The binder covered a patch on a bacterial amino acid-binding protein, made up of one face of a helix and the neighbouring loops and strands. The binder, an 83-residue minibinder, met this surface with its own strands. Both the structures and the effects on binding described here were computed, and none was measured.

Target sequence: MYDIHVMLPDNPGSLGQFGLLMGRAGVSLEGGGMFTAGGAGHAHFLVENGARAAQAAEQAGLTVVAVREVLVRRLKQEVPGQLGAICSALGDASVNIIILYSDHANQLILVTDDIDKASTVTAEWQ

Starting binder sequence: GNLTIETDEDGNVTVDFVYIPASGKNRYEIYIFAKRYLDGGVTKYKVSIFIQNLRTKKVEPYVVIFTEDELEEFLDDIRELVN

Backbone model:
């Protein structure tokens, strides 16, 4: 699974148009979101085939910033502070979290600068 | 293997293929989009290349500007690579 980072116009309907475009290209969006910063939309979406999603976005005239392999983890549902605990473990290991979100199955999706180290230090949340 | 080259109505080119080097353990899926534009009346292409390594899971993007002749040479090189 991959995170695709795409720039979207900061306009009404931009995210809807992106979703329809990906659907027509056979790319399922399995989680993620969008935020606005500096007058631009930063979209991050979970996809199965990152390179295909990136090609489809470029075909539509969108700028692809990056495609990154994600780490998938599962937090303990009835234990408060689990998100804080996993993020602190990564910080203690000097692993930077680029972006974090959930998928459709309530799995925690982590995009980091060191996926191998992130995988090791977060193994208790598999 | 499985080379696809398609040109749309605007002259943009899409290229998809699998490359398996003769030696080593790497397997690549390559996705390319070449967007046609005019620069001072000269036809050029902004070529976006996404190389996915299926063994390591790494995806590497590349961008290059080609003239029309350079794109044709590039496409010919790909055809030879996947034969």
């Amino acid at each position: 699974m991959y995170d695709i980072h795409v720039m979207l116009p900061d306009n009404p309907g931009s995210l809807g148009q992106f979703g329809l475009l990906m659907g027509r290209a056979g790319v399922s969006l399995e989680g993620g979101g969008m935020f606005t910063a500096g007058g631009a939309g930063h979209a991050h979406f979970l996809v199965e085939n990152g390179a295909r999603a990136a090609q489809a976005a470029e075909q539509a005239g969108l700028t692809v910033v990056a495609v990154r392999e994600v780490l998938v983890r599962r937090l303990k549902q009835e234990v408060p502070g689990q998100l804080g605990a996993i993020c602190s473990a990564l910080g203690d290991a000097s692993v930077n979290i680029i972006i974090l979100y959930s998928d459709h199955a309530n799995q925690l999706i982590l995009v980091t600068d060191d996926i191998d180290k992130a995988s090791t230090v977060t193994a208790e949340w598999q | 293997g499985n080379l696809t080259i398609e040109t749309d109505e605007d002259g943009n080119v899409t290229v998809d293929f699998v490359y398996i080097p003769a030696s080593g353990k790497n397997r690549y899926e390559i996705y390319i989009f070449a967007k046609r534009y005019l620069d001072g009346g000269v036809t050029k292409y902004k070529v976006s290349i996404f190389i996915q390594n299926l063994r390591t899971k790494k995806v590497e993007p590349y961008v290059v500007i080609f003239t029309e002749d350079e794109l044709e040479e590039f496409l010919d090189d790909i055809r030879e690579l996947v034969n």

The target helix presented two small side chains, A51 and A54, alongside the longer, polar R52, Q55, E58 and Q59. Target Y2, N49, V64, V67 and E69 bordered it. In the starting design, binder Y31, F33 and F50 lay against the helix, while binder Q52, K57 and V59 reached the adjoining target strands. Each variant was built on the best design so far, the current lead, and compared with it. All mutations refer to the binder.

## Variant 1: D16Y+Q52E

In simulations of the complex, D16Y+Q52E was predicted to bind less favorably than the current lead, the starting design. Binder D16, on strand 2, had hydrogen-bonded to target Q55. Binder Q52, on strand 4, had rested against target Y2 and A51 and hydrogen-bonded to the A51 backbone. The variant had no reliable pose. Glutamate lacks glutamine's amide hydrogen-bond donor and tyrosine is much larger than aspartate, so either could have been responsible.

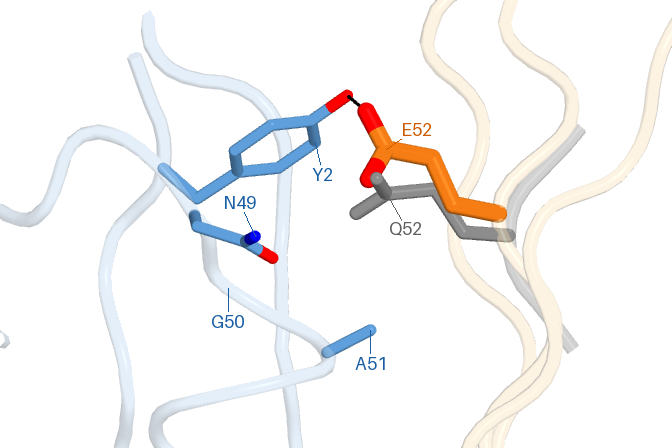
Q52E near target Y2, N49, G50 and A51, with the old side chain in gray, the new one in orange and target residues in blue. These views use one predicted model apiece and draw its polar contacts as dashes; the text goes by what most predictions agree on, which may be fewer bonds.

## Variant 2: E29Q+V59Y

By prediction, E29Q+V59Y appeared to compromise binding severely. Binder E29, on strand 3, had only grazed target N49, whereas V59, on strand 5, had fitted against target Y2, A51 and V67. The variant could not be placed with confidence. Tyrosine may have been too large for the valine's space, although neither mutation was tested alone.

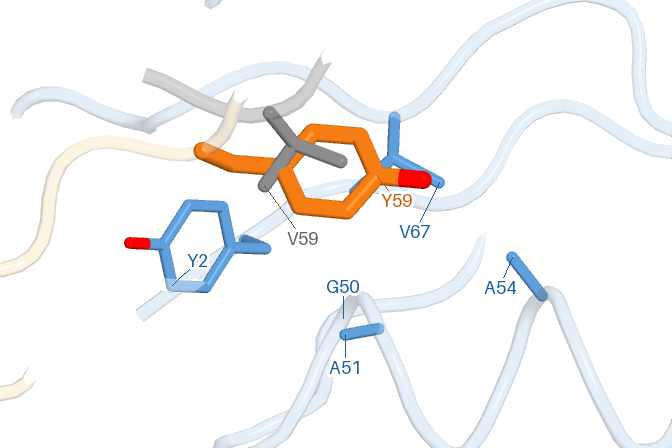
V59Y beside target Y2, G50, A51, A54 and V67.

## Variant 3: D16V

D16V was computed to be strongly unfavorable for binding. Valine could not reproduce the aspartate's hydrogen bond to target Q55, and no dependable pose emerged. A purely nonpolar side chain may have been poorly suited to this polar edge of the interface.

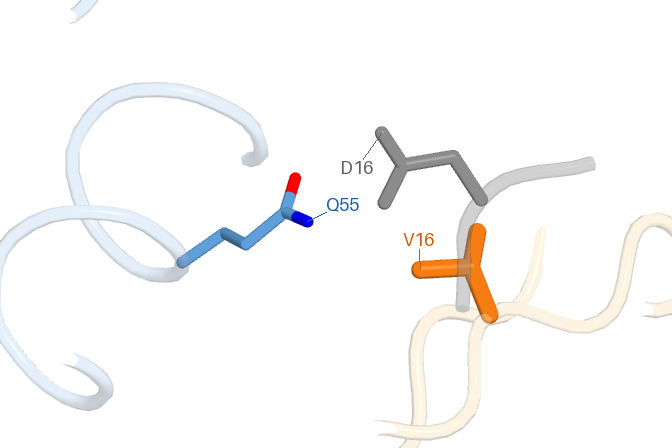
D16V next to target Q55.

## Variant 4: D16Y+F50I

The D16Y+F50I variant was predicted to bind less favorably than the current lead. Binder F50, on strand 4, had occupied the centre of the site, touching target A51, A54, Q55, E58 and V64. Isoleucine kept the hydrophobic character but offered a smaller surface, which might have covered this area less well. The pose was uncertain, and the replacement of D16 prevented a separate reading of F50I.

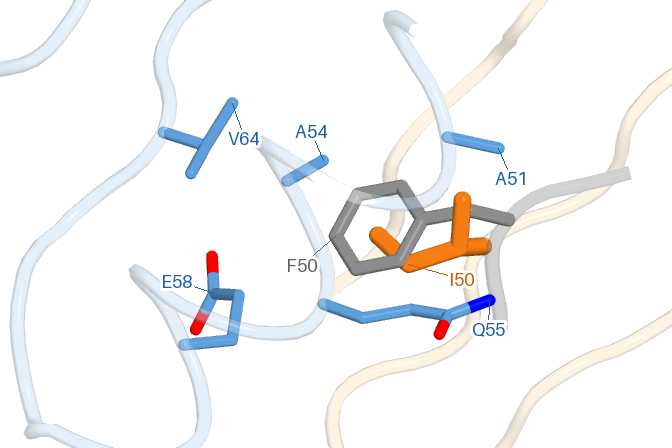
F50I among target A51, A54, Q55, E58 and V64.

## Variant 5: T14M+Y31Q

In the calculations, T14M+Y31Q appeared to weaken predicted binding greatly. Binder T14, on strand 2, had hydrogen-bonded to target Q59. Binder Y31, on strand 3, had hydrogen-bonded to target N49 and lain across A51, R52 and Q55. The pair removed both a hydroxyl and a broad aromatic surface, and either loss could help explain why no convincing pose was found.

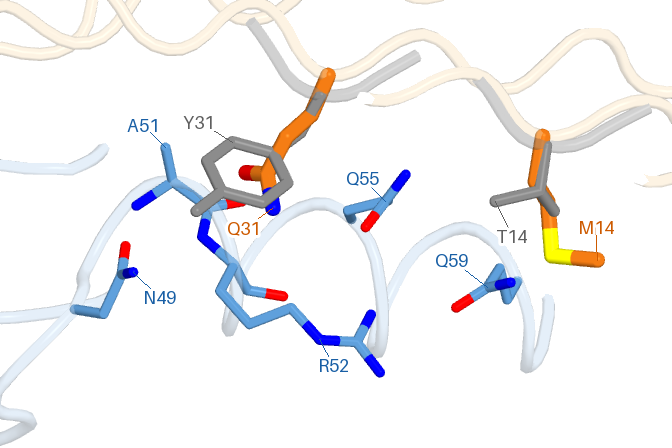
Y31Q+T14M laid onto the earlier design's pose, with target N49, A51, R52, Q55 and Q59.

## Variant 6: Y31E

For Y31E, the predicted effect on binding was strongly unfavorable. Glutamate might have paired with target R52, but no trustworthy pose supported that. The tyrosine ring had covered target A51 and parts of R52 and Q55, and a flexible, charged side chain was probably a poor substitute.

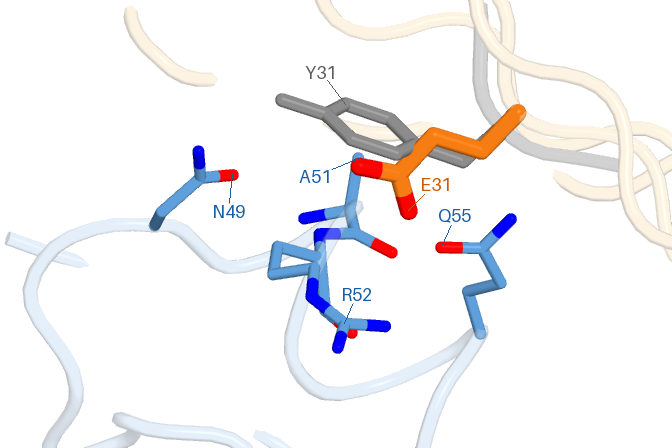
Y31E laid onto the earlier design's pose, with target N49, A51, R52 and Q55.

## Variant 7: T14Q+F50E

In simulations, T14Q+F50E was predicted to bind far less favorably than the current lead, and its placement was unresolved. Glutamine could still form hydrogen bonds, but was longer than the threonine that had met target Q59. Glutamate at binder position 50 would have put a negative charge beside nonpolar target A54 and V64 and acidic E58. That mismatch was a plausible cause, though it was not isolated.

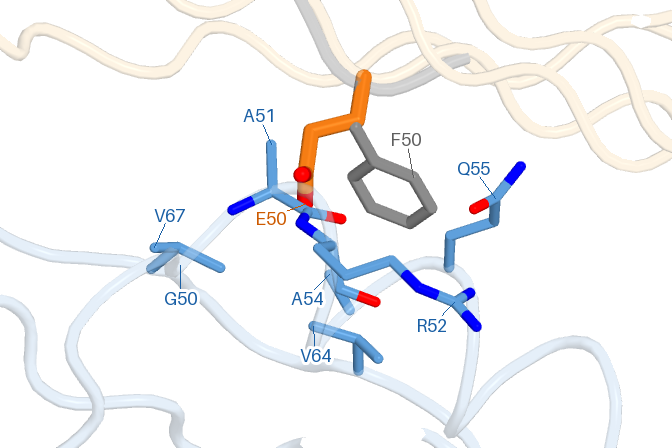
F50E laid onto the earlier design's pose, with target G50, A51, R52, A54, Q55, V64 and V67.

## Variant 8: Y31W

According to the modelling, Y31W appeared to impair binding sharply. No reliable pose remained to show what became of the tyrosine's contacts with target N49, A51, R52 and Q55. Aromatic character alone was evidently insufficient, perhaps because the larger indole did not fit where a single ring had.

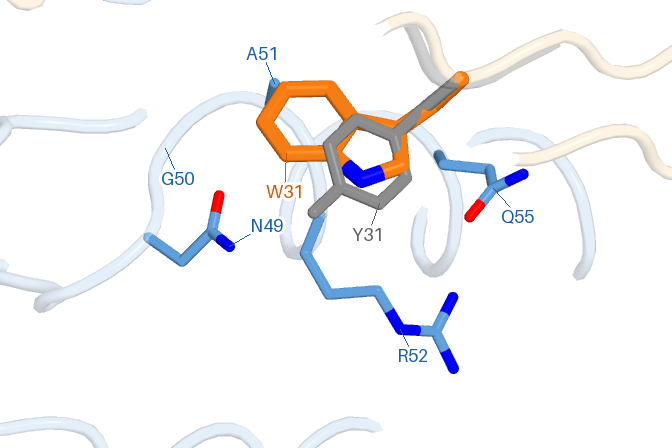
Y31W laid onto the earlier design's pose, with target N49, G50, A51, R52 and Q55.

## Variant 9: D16E+Y31F

D16E+Y31F had essentially no effect on predicted binding. Binder E16 traded the hydrogen bond with target Q55 for a salt bridge with R52. Binder F31 kept the ring contacts with target A51, R52 and Q55 and touched N49, whose hydrogen bond now came from binder E29. The tyrosine hydroxyl thus seemed dispensable in this setting, although gains and losses may have cancelled. The starting design remained the current lead.

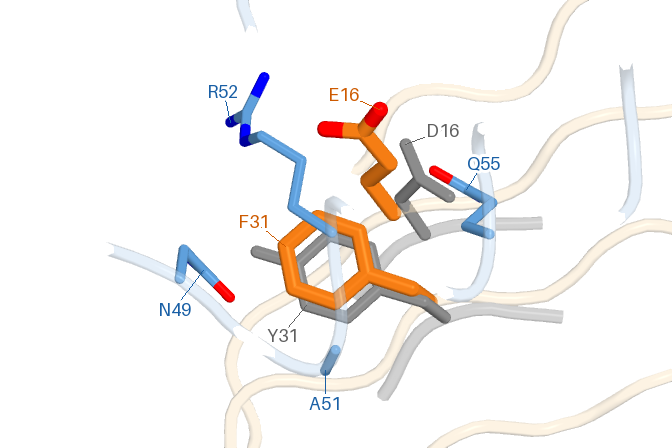
Y31F+D16E with target N49, A51, R52 and Q55.

## Variant 10: F33Y+K35R

The F33Y+K35R variant was predicted to bind more favorably than the current lead and replaced it. Both positions lay on binder strand 3. Y33 rested on target E58 and Q59, as phenylalanine had. Binder K35 had made no lasting contact, but R35 hydrogen-bonded to the backbone of target E58. Arginine's long reach and multiple donors suit carbonyls exposed near a helix end, which offered a possible explanation, although the pair was tested together.

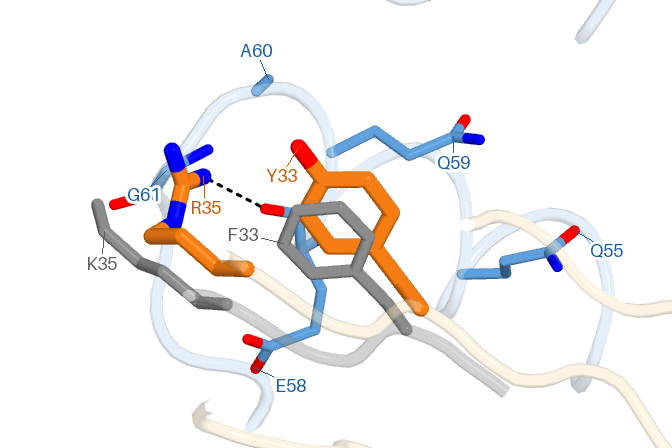
F33Y+K35R with target Q55, E58, Q59, A60 and G61.

## Variant 11: F50W

By prediction, F50W appeared to boost binding greatly, and it was carried forward. Tryptophan kept the contacts with target A51, A54, E58 and V64, gave up Q55, reached V67 and added a hydrogen bond to E58. Binder S48 stopped packing against E58 but remained hydrogen-bonded to it. The indole seemed to suit both features of this spot: its broad face covered the alanines and valines, and its NH offered a donor to the glutamate.

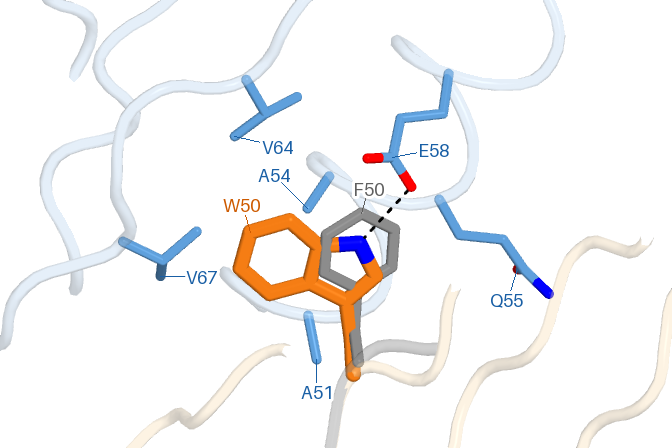
F50W among target A51, A54, Q55, E58, V64 and V67.

## Variant 12: T14S+D16T

T14S+D16T was computed to be favorable for binding and became the current lead. Binder S14 preserved the hydrogen bond to target Q59. Binder T16 only brushed target Q55, which gained a hydrogen bond to the backbone of binder V15. Small hydroxyl-bearing side chains may have let strand 2 settle against the helix. Neither mutation could be credited alone, but a side-chain hydrogen bond from position 16 was evidently not essential.

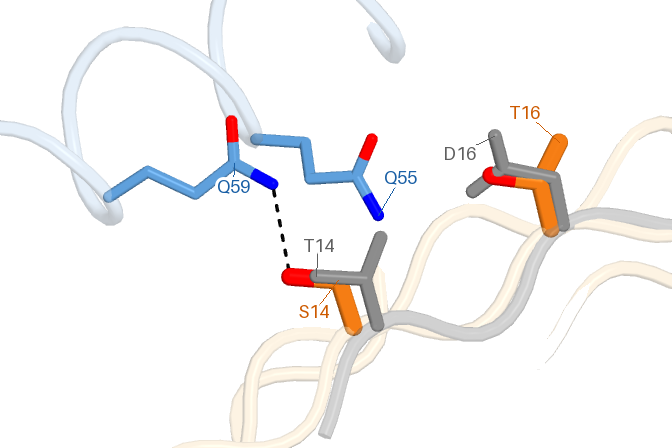
T14S+D16T beside target Q55 and Q59.

## Variant 13: S48F+Q52L

In the modelled complex, S48F+Q52L was predicted to bind far less favorably than the current lead. On binder strand 4, S48 had hydrogen-bonded to target E58, while Q52 by this stage bonded to both target N49 and the A51 backbone and touched Y2. Neither nonpolar replacement could supply those hydrogen bonds, which may explain why the variant lacked a credible pose.

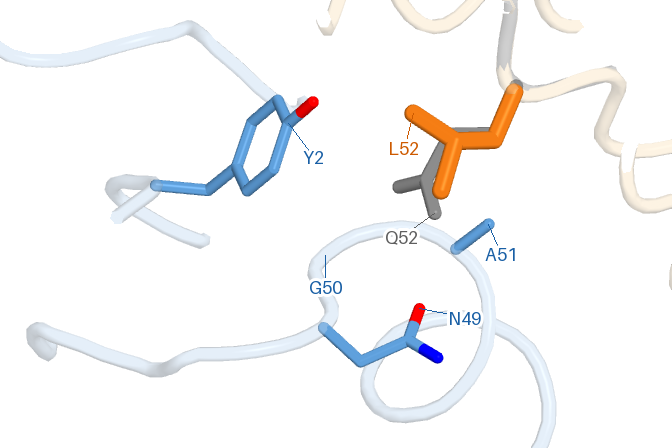
Q52L laid onto the earlier design's pose, with target Y2, N49, G50 and A51.

## Variant 14: Y31Q

In the calculations, Y31Q appeared to compromise predicted binding. Glutamine still touched target A51, R52 and Q55, and hydrogen-bonded to Q55 instead of N49. Binder Q52 gained a bond to the target G50 backbone, while binder V59 lost contact with target A51. The new hydrogen bonds apparently did not compensate for the flat, rigid surface of the ring.

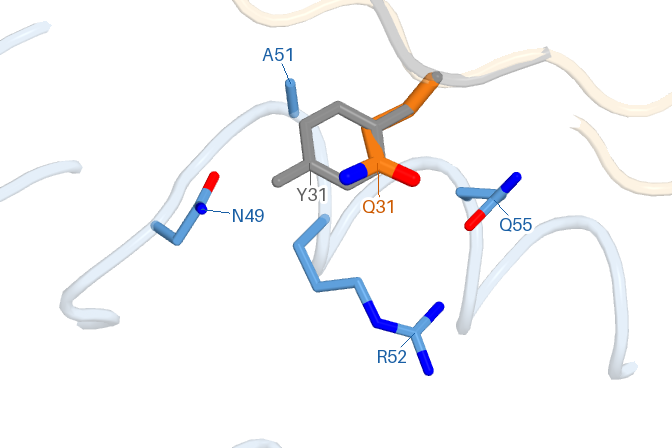
Y31Q with target N49, A51, R52 and Q55.

## Variant 15: S48F+V59I

The predicted effect of S48F+V59I on binding was strongly unfavorable. The pose shifted: binder F48 lay against target E30 and H104 rather than bonding to E58, and I59 met target L15 rather than Y2, A51 and V67. Binder Q52 lost its contacts with target Y2, N49 and A51. Both variants containing S48F fared badly, suggesting that a bulky ring did not belong there, but V59I may also have contributed.

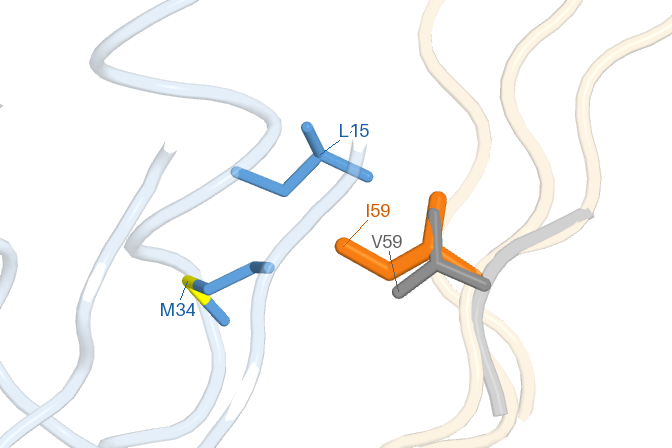
V59I with the old binder laid onto the new pose, near target L15 and M34.

## Variant 16: Y33F

In simulations, the Y33F variant was predicted to bind about as favorably as the current lead, which was retained. Both rings rested on target E58 and Q59, so the hydroxyl seemed to add little. This pointed to K35R as the likelier source of the gain in variant 10, although the background had since changed.

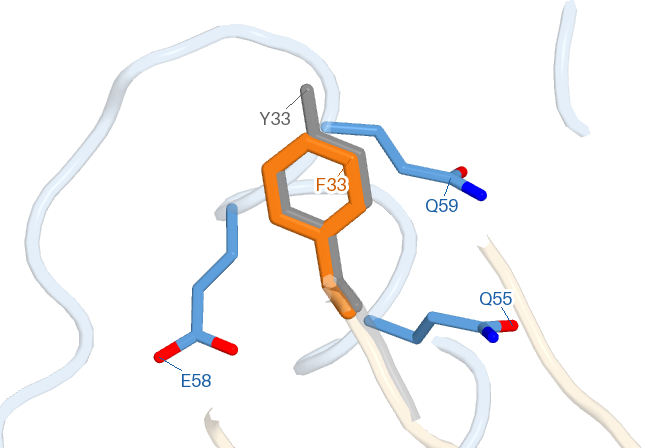
Y33F with target Q55, E58 and Q59.

## Final design and target preferences

The best design was variant 12, carrying T14S+D16T+F33Y+K35R+F50W. It had a confidently modelled interface and was predicted to bind far better than the starting design.

Final binder sequence: GNLTIETDEDGNVSVTFVYIPASGKNRYEIYIYARRYLDGGVTKYKVSIWIQNLRTKKVEPYVVIFTEDELEEFLDDIRELVN

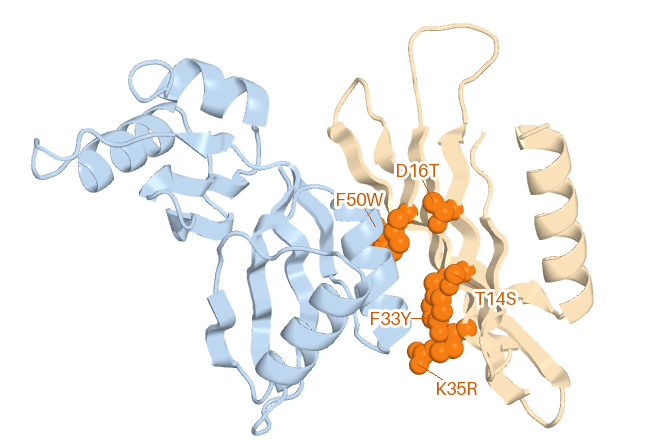
The final complex, with the target in pale blue, the binder in pale orange and side chains that differ from the start as orange spheres.

The predictions favored three aromatic binder residues along the target helix. Position 50 did best with tryptophan, covering the target's alanine and valine patch while hydrogen-bonding to E58. Position 31 called for a single ring over target A51, R52 and Q55: tyrosine, or phenylalanine when paired with D16E. Position 33 accepted either of those rings against target E58 and Q59.

Around this core, the predictions favored polar binder side chains: serine at 14 for target Q59, paired with threonine at 16, serine at 48 for target E58, and glutamine at 52 for target N49 and the A51 backbone. Arginine at 35 probably helped, though its hydrogen bond was not among the final design's contacts. Binder V59 stayed against target Y2, A51 and V67, and binder K57 against Y2 and E69. The backbones of binder V15 and I32 both hydrogen-bonded to target Q55.

The clearest substitutions to avoid, by prediction, were valine at binder position 16 and glutamate, glutamine or tryptophan at 31. Evidence from paired mutations also argued, less firmly, against methionine or glutamine at 14, tyrosine at 16, phenylalanine at 48, isoleucine or glutamate at 50, glutamate or leucine at 52, and side chains larger than valine at 59.